The starting design is a helical minibinder of 75 residues set against a Nif11 domain-containing protein from Prochlorothrix hollandica. All structures and outcomes described here are computed predictions, untested by experiment.

Target sequence: MSQPLNPTVSAFSQALERSPQHLERLRSFTSPLEVVTLAQDMGFELSPGDTKDLFQQAYLQWWSRIDPQFQPLFDTLRTDPALNHRHRDCKTPADVLALAAELGYPMTLAELQTLAAVALAQPGFSCEKLWFQSLGLGTV

Starting binder: SRRENIKEYIFILLEWLKNMPDNEFQEKIREKMYKEIIELLEQLGMTLEEYAKEVDVDEDMKKFIKELEKKLKKQ

The two are predicted to dock like this:
Amino acid sequence: MSQPLNPTVSAFSQALERSPQHLERLRSFTSPLEVVTLAQDMGFELSPGDTKDLFQQAYLQWWSRIDPQFQPLFDTLRTDPALNHRHRDCKTPADVLALAAELGYPMTLAELQTLAAVALAQPGFSCEKLWFQSLGLGTV
Amino acid sequence: SRRENIKEYIFILLEWLKNMPDNEFQEKIREKMYKEIIELLEQLGMTLEEYAKEVDVDEDMKKFIKELEKKLKKQ
């Protein structure tokens, strides 16, 4: 089921694509409020709903670029409240590998590192970038 | 309204923190987002406990808020 495009998010995203300085600022952000502040500096007033749509768009961009065998895993982790709690308890990459295997998606460390690299290569800010960074994947 | 937007931003930050792994790499990120939450709460004139009650957050979020405050009160 596709969602309608958010015009404010689309306009902000287009402006970012044309501004290397603002994209460079995004690389260091660790909070969604920093993104809202950047948008204000650029002339965009993001509502909380716009902000949620922006992060959903970032998730879908990452999700669409990863190995399809792992797409159902991450969609399930994002949407199933019981499983969402379990992913929060992961403290290391090994914990993530164990959870993935338990859920029927056995994954090597190299495959997990590739999923993280896809997230870190994206120019925008995302929840996925922070999550992988917090596990020590693709730091620096 | 501005007041309702602030309440929603606090909830967004809390959800992000709740969904992140609980490990040492999070400490600076948690500290930063917690400070942002406190600043937003000051604009509303309420504590985090009062916020949780007013927004009627679920039991899982109540537990997370208690854990979060415990870890970050040394600031």

The binder's first helix lays Y9, I12 and L13 on a largely nonpolar target patch around P32, L33 and P48, and sets W16 against target F55, F125 and L130. The following loop meets target R88, W131 and L135, while the second helix runs along target T30 to E34. Each mutant is made from, and compared with, the best design so far, called the parent.

## Mutant 1: positions 19 and 22

The mutations are N to S at position 19 and D to K at position 22. Binder N19, ending the first helix, hydrogen-bonds to target N84 and H87, and loop residue D22 pairs its backbone with that of target R88. Predicted affinity following these mutations turns out lower, and the parent stays. S19 rests on target R88, and K22 only grazes target D89. The lost hydrogen bonds may be responsible, though neither mutation is tested alone.

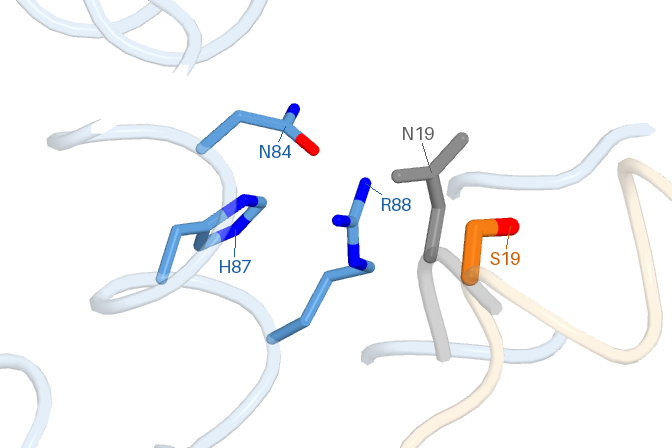
N to S at position 19, with the old side chain in gray, the new in orange, and target N84, H87 and R88 in blue. These views use one predicted model apiece and draw its polar contacts as dashes; the discussion ignores those that don't recur across predictions.

## Mutant 2: positions 18 and 64

This mutant combines K to W at position 18 with F to D at position 64. Binder K18 lies against the likewise positive target R88, which F64 brushes from the fourth helix. The computed binding verdict is steady, and neither mutation is kept. W18 still touches target R88, while D64 has no lasting contact. Losing the salt bridge from binder D60 to that arginine may offset any relief from repulsion.

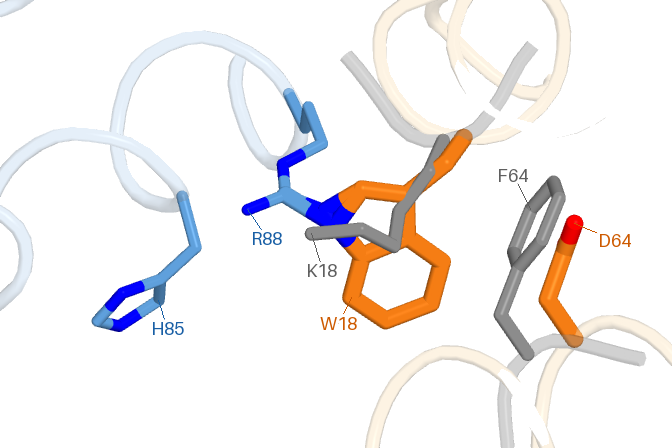
K to W at position 18 and F to D at position 64, with target H85 and R88.

## Mutant 3: positions 8 and 16

The first helix takes E to Q at position 8 and W to M at position 16. E8 touches target P48 and forms a salt bridge with target K52, while W16 contacts target P32, F55, F125, S126, C127 and L130. Should the binder carry both, its affinity is predicted to fall, so the parent stands. Q8 loses the salt bridge, and M16 reaches only target P32, F125 and C127. Either the missing charge or the missing ring could account for the decline.

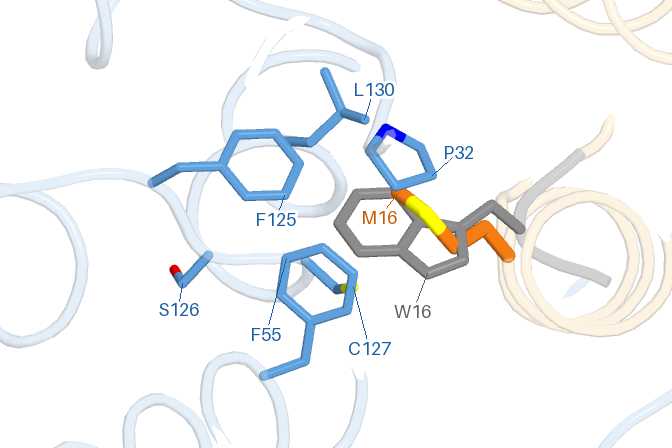
W to M at position 16, with target P32, F55, F125, S126, C127 and L130.

## Mutant 4: position 33

The mutation M to L at position 33 alters a second-helix residue resting on target S31. Modelled affinity turns out essentially unchanged, and the parent is retained. The leucine keeps that contact, suggesting that either nonpolar side chain serves.

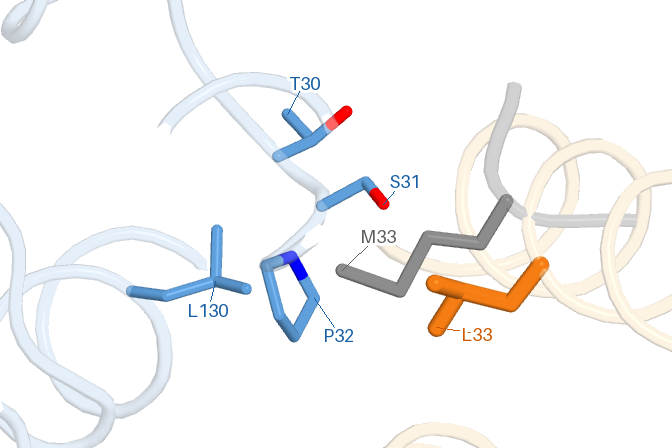
M to L at position 33, with target T30, S31, P32 and L130.

## Mutant 5: positions 16 and 36

Here W to F at position 16 accompanies E to D at position 36. W16 occupies the site around target F125, and E36 hydrogen-bonds to target S31 and touches target L33. The predicted verdict on binding is steady, and the pair is set aside. F16 keeps all the tryptophan's partners except target S126, and D36 keeps both of the glutamate's. The smaller side chains appear to do much the same work.

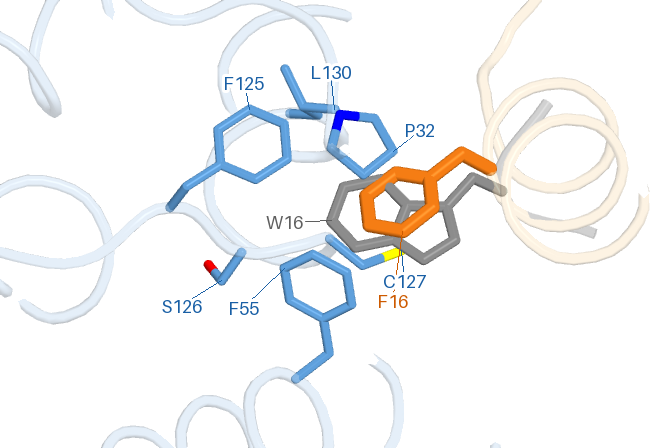
W to F at position 16, with target P32, F55, F125, S126, C127 and L130.

## Mutant 6: positions 8 and 9

The mutations are E to M at position 8 and Y to F at position 9. E8 pairs with target K52, while Y9 lies on target L33, V36 and P48 and hydrogen-bonds to the target's L46 backbone. Should the binder carry both, its expected affinity drops sharply, and the parent stays. The mutant cannot be placed reliably on the target, so no contacts are available to explain the loss.

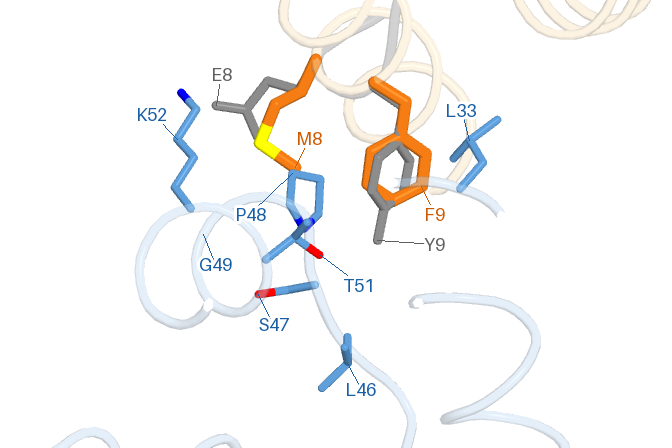
Y to F at position 9 and E to M at position 8, laid onto the parent's pose, with target L33, L46, P48 and K52.

## Mutant 7: position 9

Y to F at position 9 now comes alone, removing the hydroxyl from the residue bonded to target L46. Predicted affinity following this mutation turns out higher, and the mutant becomes the parent. F9 keeps the tyrosine's packing and adds target S47, while binder I12 gains target P32. This patch may prefer a plain ring to one with a hydroxyl that must shed water. The previous loss now points to the methionine at position 8, at least in combination.

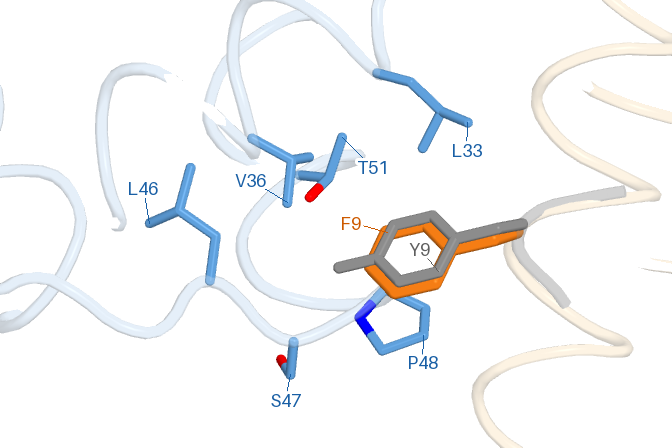
Y to F at position 9, with target L33, V36, L46, S47 and P48.

## Mutant 8: position 8

E to R at position 8 reverses the charge of a residue whose only steady partner in this parent is target P48. The computed verdict is much worsened binding, and E8 stays. R8 also touches that proline, so the contacts do not explain the result. An electrostatic cost near target K52 is plausible, since every mutant lacking the glutamate fares worse.

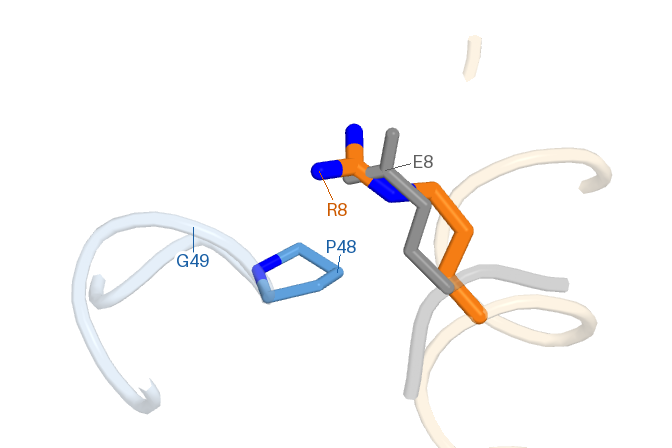
E to R at position 8, with target P48 and G49.

## Mutant 9: positions 16 and 18

W to F at position 16 returns, with K to Q at position 18. W16 sits in its nonpolar site, and K18 touches target R88 and bonds to it through the backbone. With both in the binder, affinity is predicted to rise, and this becomes the parent. F16 gives up target F55 and S126, while Q18 hydrogen-bonds to target R88. A neutral amide probably suits the arginine better than lysine does, although its effect is not isolated.

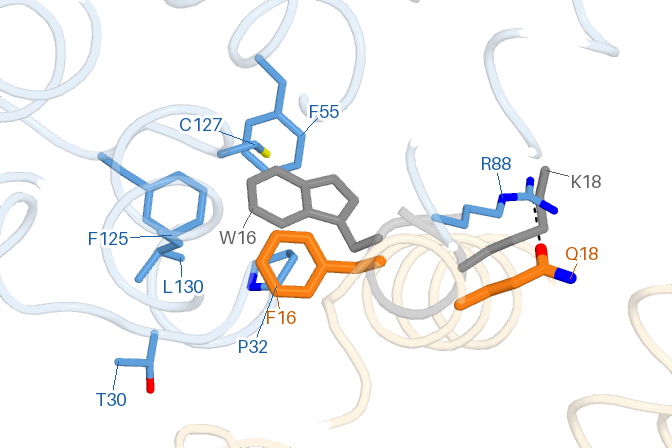
W to F at position 16 and K to Q at position 18, with target P32, F55, R88, F125, C127 and L130.

## Mutant 10: positions 12 and 29

This mutant carries I to L at position 12 and I to F at position 29. I12 contacts target P32, P48 and K52, and I29 contacts target T30. Modelled affinity turns out far lower, and both isoleucines stay. L12 trades target P48 for T51, F29 adds target L130, and binder K32 loses its hydrogen bond to target T30. Altered shape at either position may disturb how the helices sit.

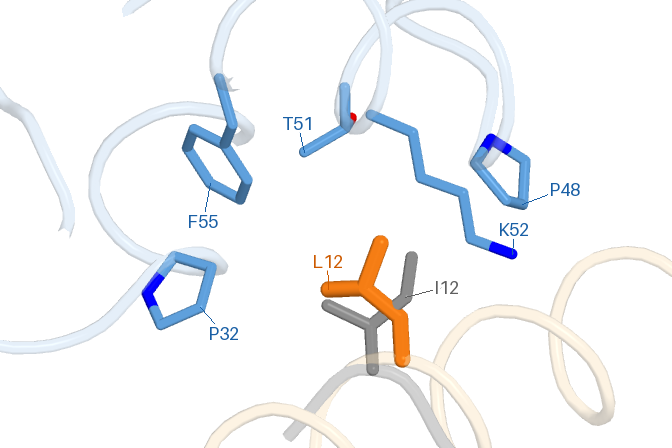
I to L at position 12, with target P32, P48, T51, K52 and F55.

## Mutant 11: position 21

P to T at position 21 replaces a loop residue nestled against target W131, S134 and L135. The verdict is a large loss of predicted binding, and the proline is retained. T21 hydrogen-bonds to target S134 but leaves both nonpolar partners. Proline likely supplies packing and loop rigidity that the new bond cannot replace.

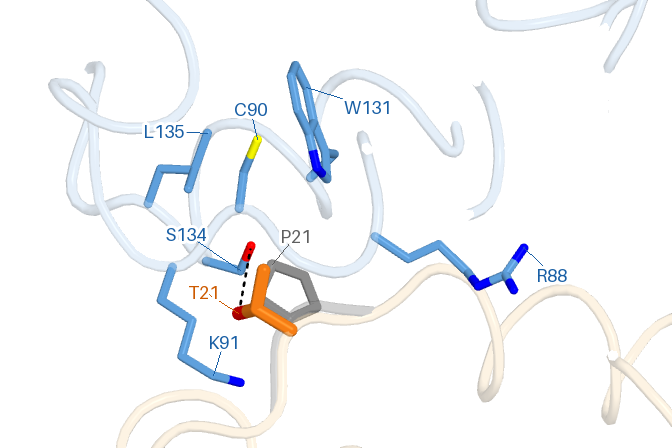
P to T at position 21, with target K91, W131, S134 and L135.

## Mutant 12: positions 9 and 25

The mutations are F to Q at position 9 and F to Y at position 25. F9 lies on target V36, S47 and P48, and F25, in the second helix, on target S134. Should the binder carry both, its computed affinity falls steeply, so neither is kept. Q9 touches only target L33, whereas Y25 adds target L135 and G136. Losing the ring at position 9 seems the likelier cause, but the two effects are not separated.

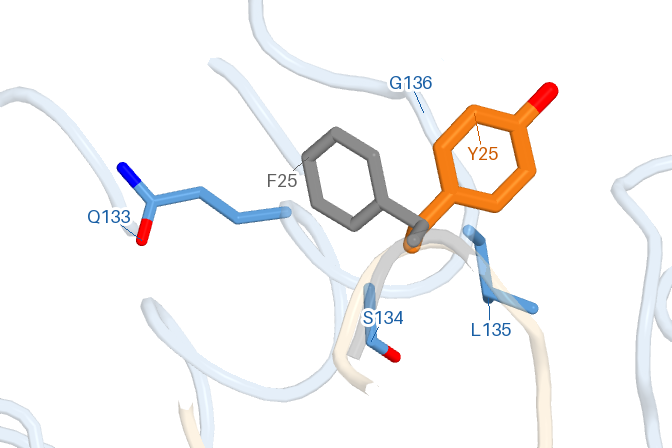
F to Y at position 25, with target Q133, S134, L135 and G136.

## Mutant 13: positions 26 and 36

The second helix takes Q to R at position 26 and E to R at position 36. Q26 touches target S134, and E36 bonds to target S31 and rests on target L33. Predicted affinity following the pair turns out much lower, and the parent stands. R26 finds no stable partner, and R36 loses the hydrogen bond. That loss or the added positive charge may contribute.

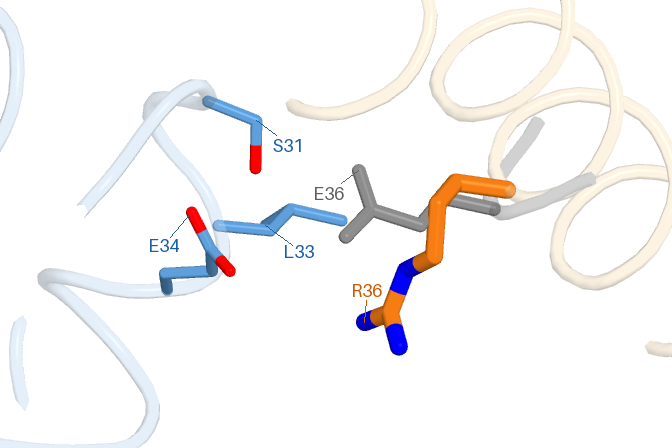
E to R at position 36, with target S31, L33 and E34.

## Mutant 14: positions 25 and 26

F to N at position 25 and Q to S at position 26 alter two residues that touch target S134. The modelled binding verdict is improved, and the mutant becomes the parent. N25 hydrogen-bonds to that serine's backbone, S26 makes only a glancing contact, and binder M20 and I29 gain target L130. Smaller polar residues may let this region settle closer, though the credit belongs to the pair.

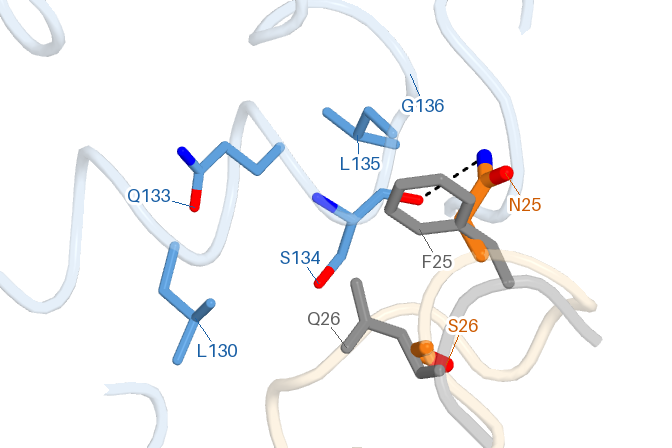
F to N at position 25 and Q to S at position 26, with target L130, Q133, S134 and L135.

## Mutant 15: positions 5 and 38

Here N to T at position 5 joins I to Q at position 38. N5 touches target P48, while I38 has no regular target partner. Should the binder carry both, its affinity is expected to hold steady, and the parent stays. T5 keeps the contact and Q38 makes none, which probably explains the tolerance.

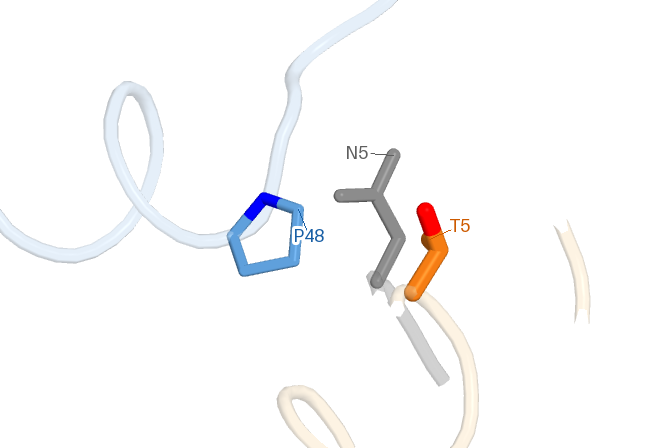
N to T at position 5, with target P48.

## Mutant 16: positions 20 and 36

The mutations are M to L at position 20 and E to Q at position 36. Loop residue M20 touches target L130, and E36 engages target S31 and L33. Computed affinity turns out about the same, and neither is carried forward. Both replacements preserve those contacts, suggesting that hydrogen bonding matters more than negative charge at position 36.

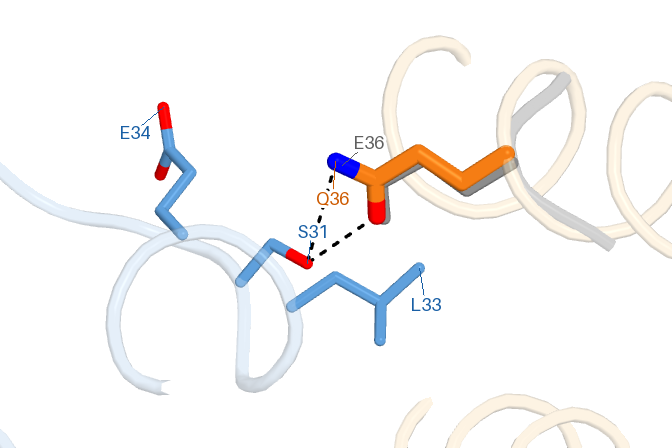
E to Q at position 36, with target S31, L33 and E34.

## The resulting design

The best design is mutant 14, with a confidently modelled interface and far better predicted binding than the start. It differs from the starting binder by carrying F9, F16, Q18, N25 and S26.

Final binder: SRRENIKEFIFILLEFLQNMPDNENSEKIREKMYKEIIELLEQLGMTLEEYAKEVDVDEDMKKFIKELEKKLKKQ

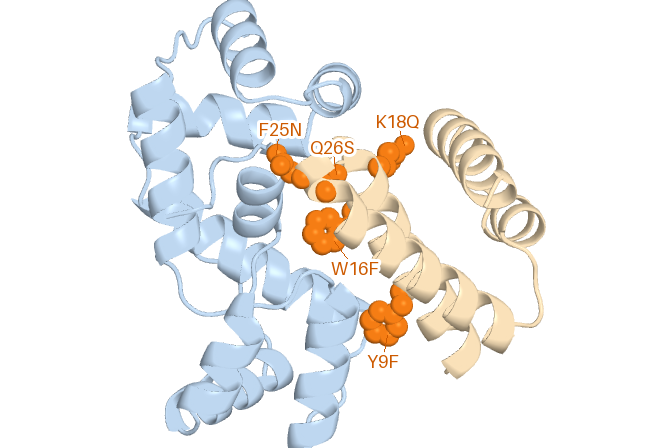
The whole final complex, with the target in pale blue, the binder in pale orange, and side chains that differ from the start as orange spheres.

The predictions favor a nonpolar face on the binder's first helix: phenylalanine at 9 against target V36 and P48, isoleucine at 12, and an aromatic ring at 16 against target P32, F125 and L130. In the loop they favor proline at 21 against target W131 and L135. Around these they favor glutamate at 8 and, on the evidence of paired mutations, a neutral amide at 18 for target R88, small polar residues at 25 and 26 near target S134, and a hydrogen-bond acceptor at 36 for target S31.

Conservative replacements at binder positions 5, 20 and 33 appear tolerated. The predictions argue most directly against arginine at 8 and threonine at 21. With less certainty about the individual mutation, they also disfavor glutamine at 9, methionine at 16, reshaping the isoleucines at 12 and 29, serine at 19 with lysine at 22, and arginines at 26 and 36.